The surface this binder covers is a stretch of exposed β-strand, with neighboring loops and helices, on a low molecular weight protein tyrosine phosphatase from Methanolacinia. It mixes hydrophobic side chains, charged groups and accessible backbone. The binder is a 74-residue minibinder that meets it with an N-terminal loop and two helices.

Target sequence: MRIVNENRSVLFICTHNSVRSFMAEYIGRSKYPDIVFRSAGIYPLEPDPAAGAVLKEEGIDTGDHRPSTIGSYSGDCFDLIVFMCPHAMRNAYSLPKSKEILLHEISVPAGGTGNLSGFRELRDSLKVFIDEIAETIRI

Starting binder: MSYRRLSDSEFYDLIYRQLESVVRVLPGDPEAAEKAFENLEEIAEKFAKKYGNQKLLEEIKKLIEEKIKEYLSQ

All structures and effects described here come from a structural model, so they are plausible but untested predictions. Every replacement is made in the binder, and each mutant is compared with the baseline, the best design up to that point.

The first mutant is R5->Y/R17->F. R5, in the loop, grazes target L102, while R17, in the first helix, lies against target R90 despite their like charges. The mutant is predicted to be less able to bind. It has no reliable docked position, so removing an apparent repulsion is not enough here, though either replacement could be responsible.

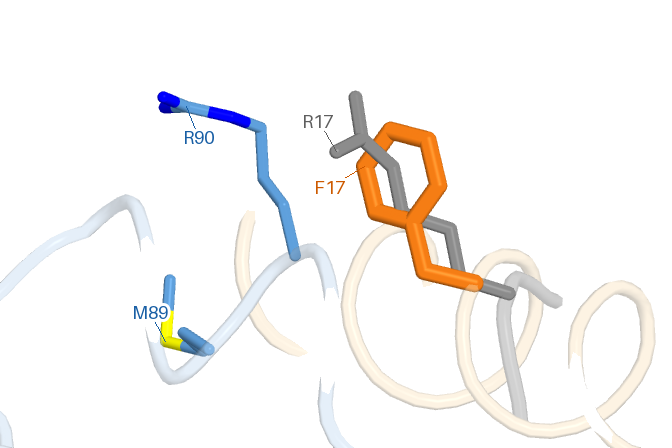
R17->F beside target M89 and R90, with the old side chain gray, the new one orange and target residues blue. In every panel, a dashed line is a polar contact in that particular model; only those that persist from model to model count as bonds in the text.

In L14->F/I43->V, the first-helix leucine rests on target F83, L95 and I101, and the second-helix isoleucine brushes the target's L95–S98 segment and I101. Probably, the pair leaves the modelled binder holding less tightly. F14 adds target M89, but V43 touches less, and binder Q18 loses its hydrogen bond to the target's S94 backbone. The larger ring may displace its neighbors.

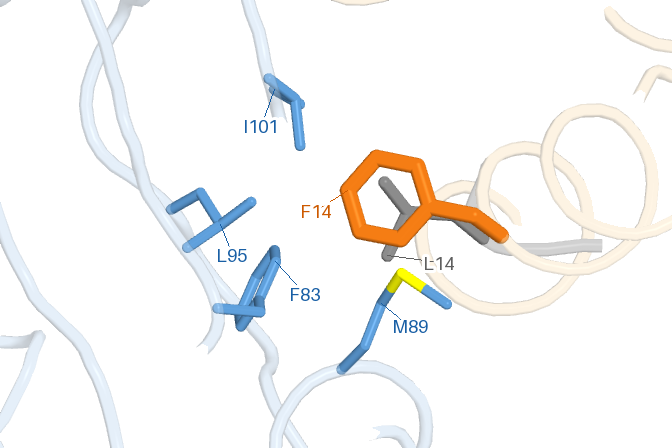
L14->F with target F83, M89, L95 and I101.

Q18->R/K50->R alters both helices. Q18 hydrogen-bonds to the backbone of target A92 and S94 and packs against Y93 and L95; K50 forms a salt bridge with target E100. The computed effect on binding is to reduce it. No dependable complex emerges. Arginine may be too long for the backbone site at 18, although its effect cannot be separated from that at 50.

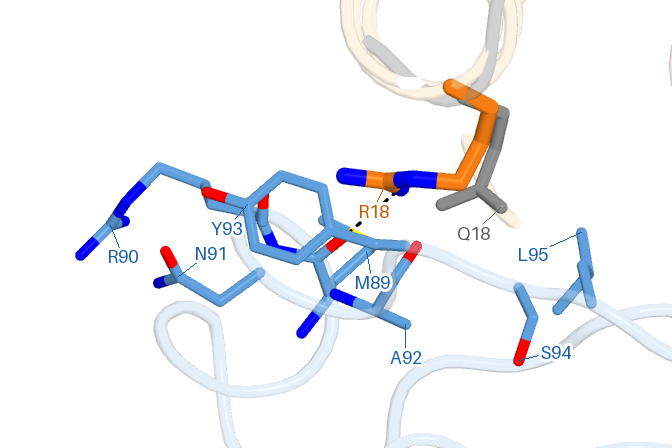
Q18->R beside the target segment from M89 to L95.

L6->F replaces a loop leucine nestled among target M89, I101 and L102. This mutant is expected to be less able to bind. F6 adds target L103, and new polar contacts appear elsewhere, but binder Y3 loses target I133 and T136. The extra bulk probably shifts the loop.

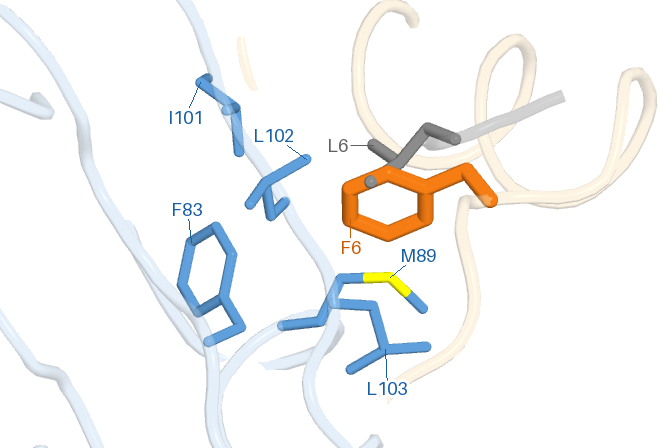
L6->F with target F83, M89 and I101–L103.

Y3->N changes a loop tyrosine that lies across target L102, H104, F129, E132 and I133 and hydrogen-bonds to T136. The replacement is predicted to loosen binding. The model cannot place this binder with confidence, suggesting that a small amide is no substitute for a broad ring on this largely hydrophobic patch.

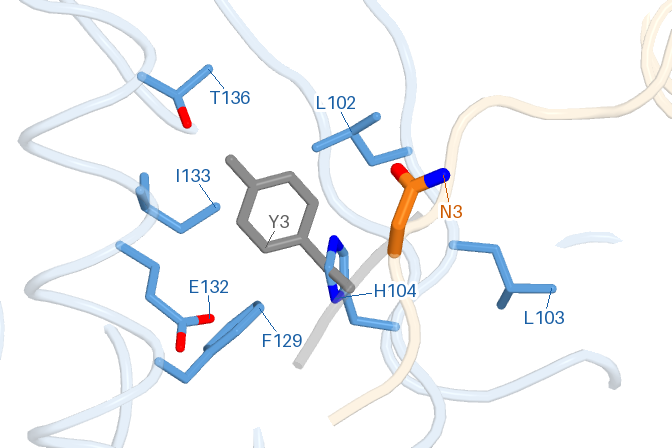
Y3->N with target L102–H104, F129, E132, I133 and T136.

L14->I/R17->V changes the leucine on target F83, L95 and I101 and the arginine against target R90. Relative to the baseline, predicted binding declines, and the docking becomes uncertain. Both new residues are β-branched, a shape that helices tolerate poorly, which may contribute.

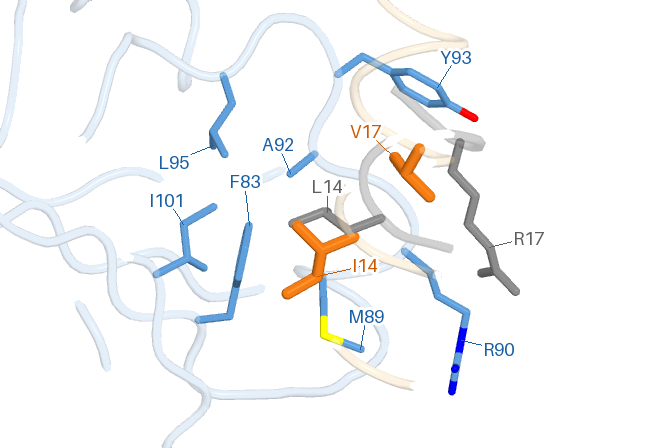
L14->I/R17->V with target F83, M89, R90, Y93, L95 and I101.

Q18->N shortens, by one methylene, the side chain bonded to the backbone of target A92 and S94. The mutant is predicted to be far better able to bind, and becomes the baseline. N18 keeps the same partners. Binder N39 gains a hydrogen bond to the target's S74 backbone and packing on P96, and binder I43 settles on target L95, although binder S2 loses its bonds to target E132. The shorter amide may let the helices seat more closely.

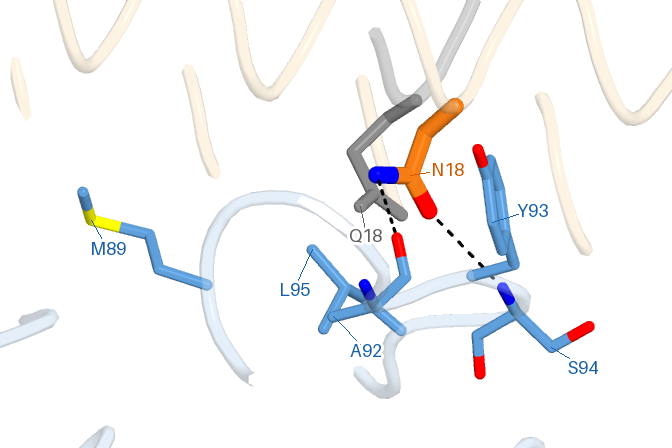
Q18->N with target M89 and A92–L95.

Y3->H replaces the ring that now covers target L102, H104, F129 and E132. Probably, this leaves the modelled complex less tightly bound. H3 retains most of these partners, trading E132 for I133, and binder S2 recovers its bonds to target E132. As with asparagine, however, a smaller, more polar side chain seems to cover the patch less well.

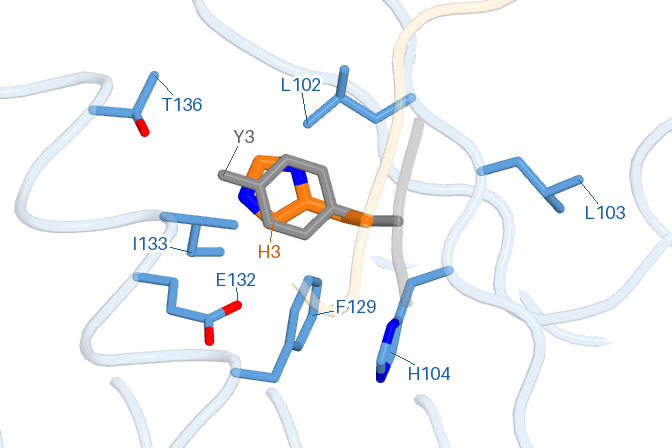
Y3->H with target L102, H104, F129, E132 and I133.

F11->E changes a first-helix residue that only skims target I101. The computed effect is a large reduction in binding, with no credible docked arrangement. So light a contact hardly explains this; F11 may support the binder's own core, where a charge would be costly.

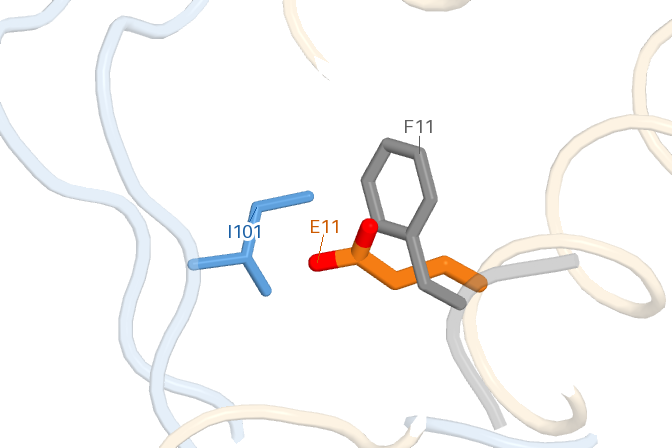
F11->E near target I101.

In E10->K/K35->H, the first-helix glutamate packs against target M89, and the second-helix lysine lightly touches target S74 and G75. The mutant is expected to be much less able to bind. Its position on the target is unresolved. A positive charge at 10 might be unwelcome near target R90, but neither replacement is tested alone.

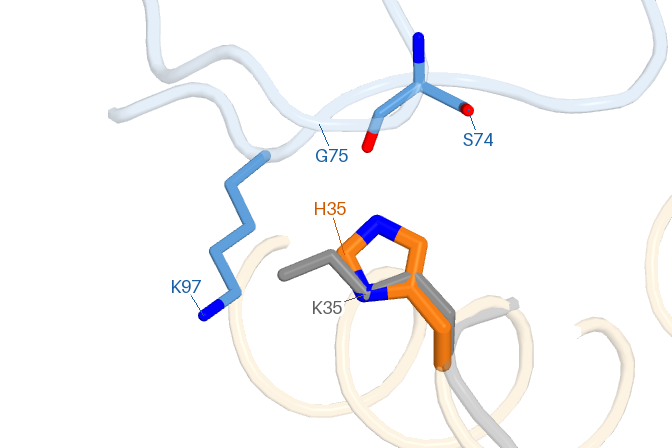
K35->H near target S74, G75 and K97, with the mutant overlaid on the earlier design's pose.

L6->M exchanges the leucine on target M89, I101 and L102 for an unbranched side chain. This is predicted to leave the binder holding far less tightly. M6 loses target L102, binder Y3 leaves target H104, and the backbone hydrogen bond between binder R4 and target L103 disappears. Taken with the phenylalanine result, this suggests that leucine's shape keeps the loop aligned with the target strand.

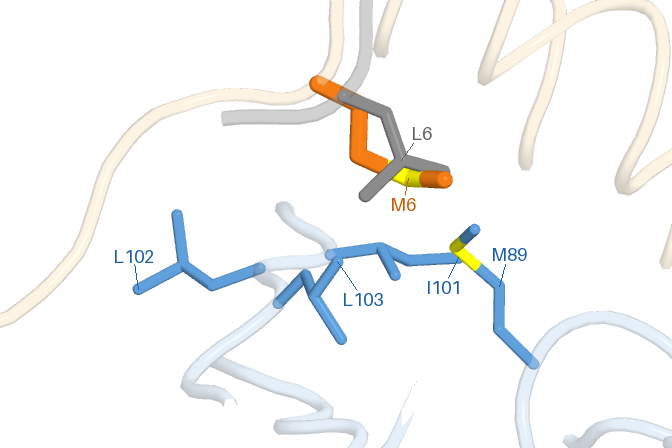
L6->M with target M89 and I101–L103.

K35->F replaces the lysine at the fringe of target S74 and G75. What it does to predicted binding is reduce it. F35 packs more fully against both residues, so the contacts do not explain the decline. A serine and a glycine may simply offer an aromatic ring little to bury against.

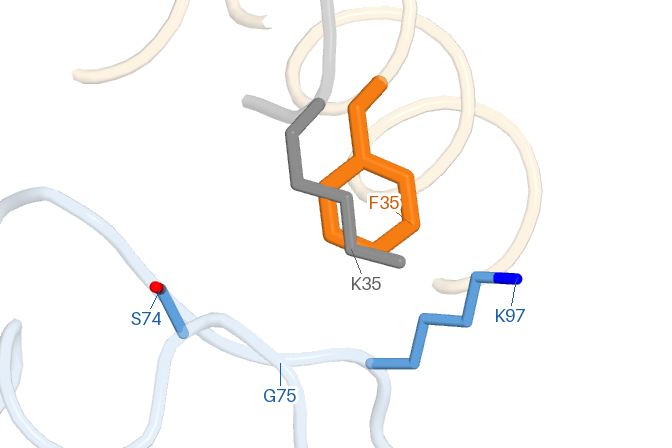
K35->F with target S74, G75 and K97.

I43->F enlarges a residue that now packs against target L95 and K97. The mutant is predicted to be far less able to bind. F43 keeps L95 and reaches target S98 and I101, but binder N39 loses its hydrogen bonds to the backbone of target S74 and L95. The ring plausibly wedges the second helix away from these loops.

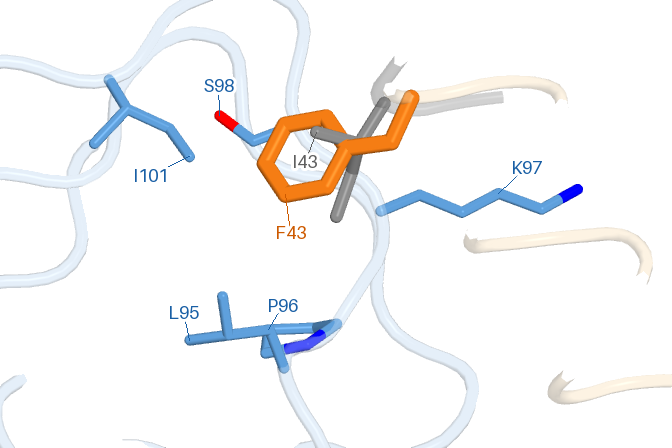
I43->F with target L95–S98 and I101.

E42->I replaces a second-helix glutamate that forms a salt bridge with target K97. Weaker binding is the probable result, according to the model. I42 still lies against the lysine but cannot pair with its charge, a likely reason for the loss. Binder R17 also gives up its hydrogen bonds to the backbone of target M89 and R90.

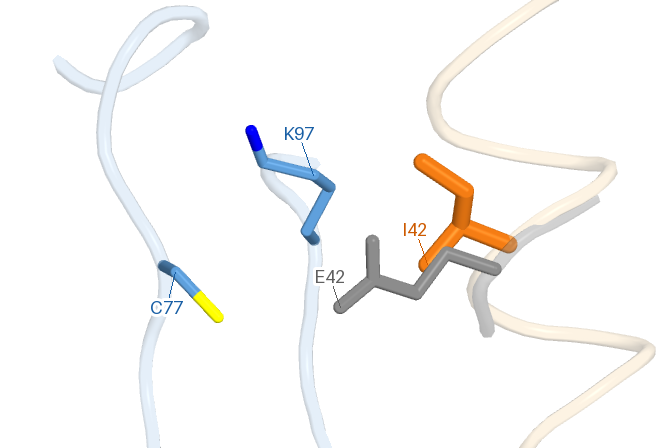
E42->I with target C77 and K97.

In S21->A/Y51->N, the first-helix serine rests on target Y93, and the second-helix tyrosine hydrogen-bonds to target E100. The computed effect is again to reduce binding. A21 keeps its contact, whereas N51 makes no lasting one, and binder R17 loses its bonds to the target backbone. Asparagine is probably too short to reach E100, though the alanine may share the cost.

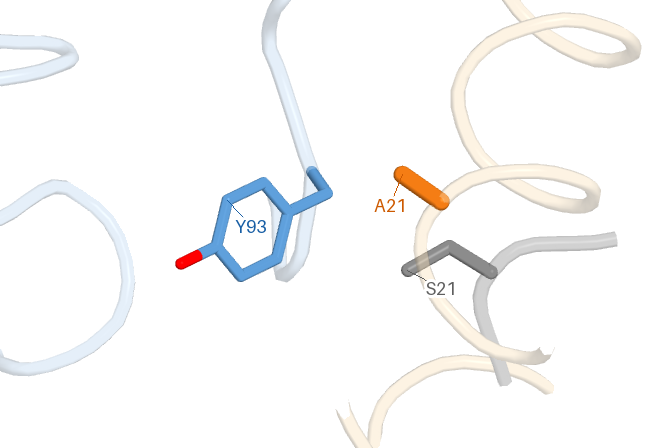
S21->A against target Y93.

R5->Y/E38->Y alters two marginal contacts: R5 grazes target I101 and L102, and E38, in the second helix, grazes target K97. The mutant is expected to be less able to bind. Y5 packs against target E100 and L102, while Y38 remains peripheral. Binder L6 loses target L102, and binder R17 its bonds to the target backbone, so the added packing may come at the expense of the existing fit.

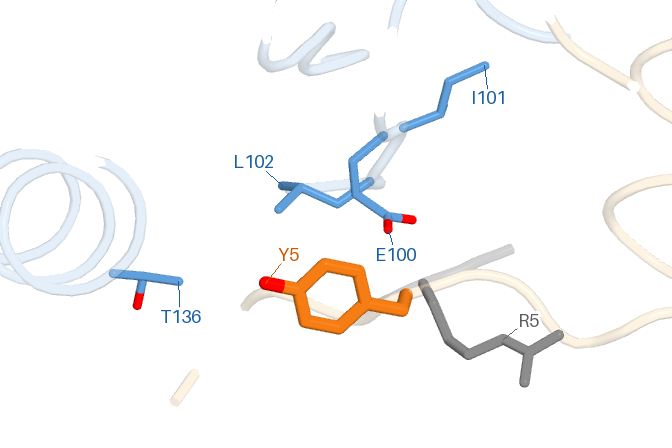
R5->Y with target E100–L102 and T136.

M1->S/S2->R changes the N-terminus, where M1 brushes target E132 and S2 brushes target H104 and E105. Probably, the pair leaves the modelled binder holding more tightly, and it becomes the baseline. S1 packs against target F129 and hydrogen-bonds to E132 through both backbone and side chain; R2 only skims target L103 and H104. Anchoring the chain end is a plausible reason, although neither replacement is isolated.

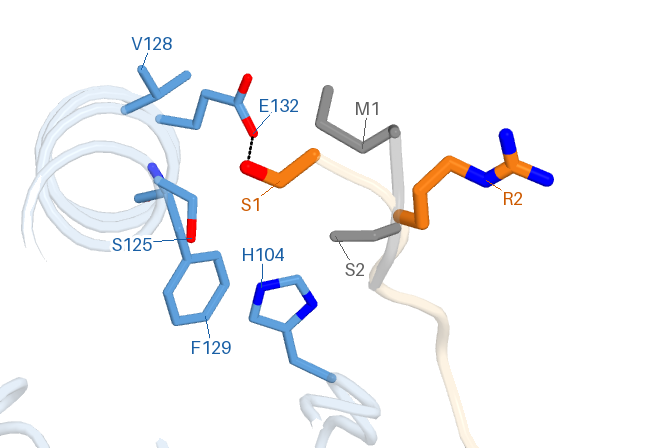
M1->S/S2->R with target H104, S125, V128, F129 and E132.

The best design overall carries M1->S/S2->R/Q18->N. It has a confidently modelled interface and is predicted to bind far better than the starting binder.

Final binder: SRYRRLSDSEFYDLIYRNLESVVRVLPGDPEAAEKAFENLEEIAEKFAKKYGNQKLLEEIKKLIEEKIKEYLSQ

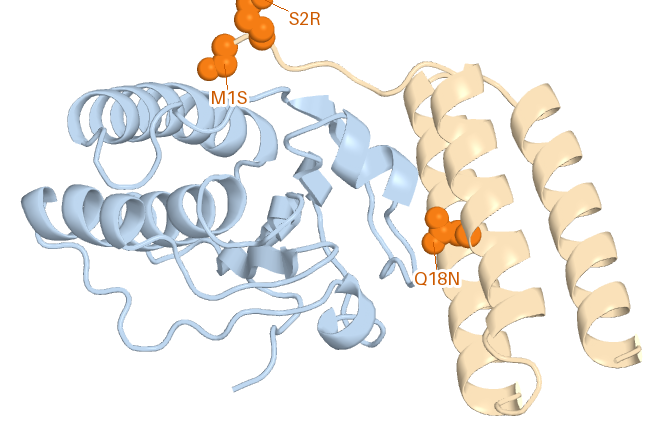
The final complex, with the target pale blue, the binder pale orange and side chains that differ from the start as orange spheres.

For this target, the predictions favor a binder loop fitted closely along the exposed strand: tyrosine at 3 over the target's L102, H104 and F129 patch, a backbone hydrogen bond from 4 to target L103, and leucine at 6. A small polar residue at 1, tested only alongside arginine at 2, appears to suit target E132. In the helices they favor keeping phenylalanine at 11, aliphatic residues at 14 and 43 around target L95, and a short amide at 18 facing the backbone of target A92 and S94. Binder R17 and N39 supply further bonds to the target backbone, while glutamate at 42 complements target K97, and K50 and Y51 engage target E100. The predictions disfavor smaller polar residues at 3, a negative charge at 11, loss of the charge at 42, and phenylalanine at 6, 35 or 43, even where it adds contacts.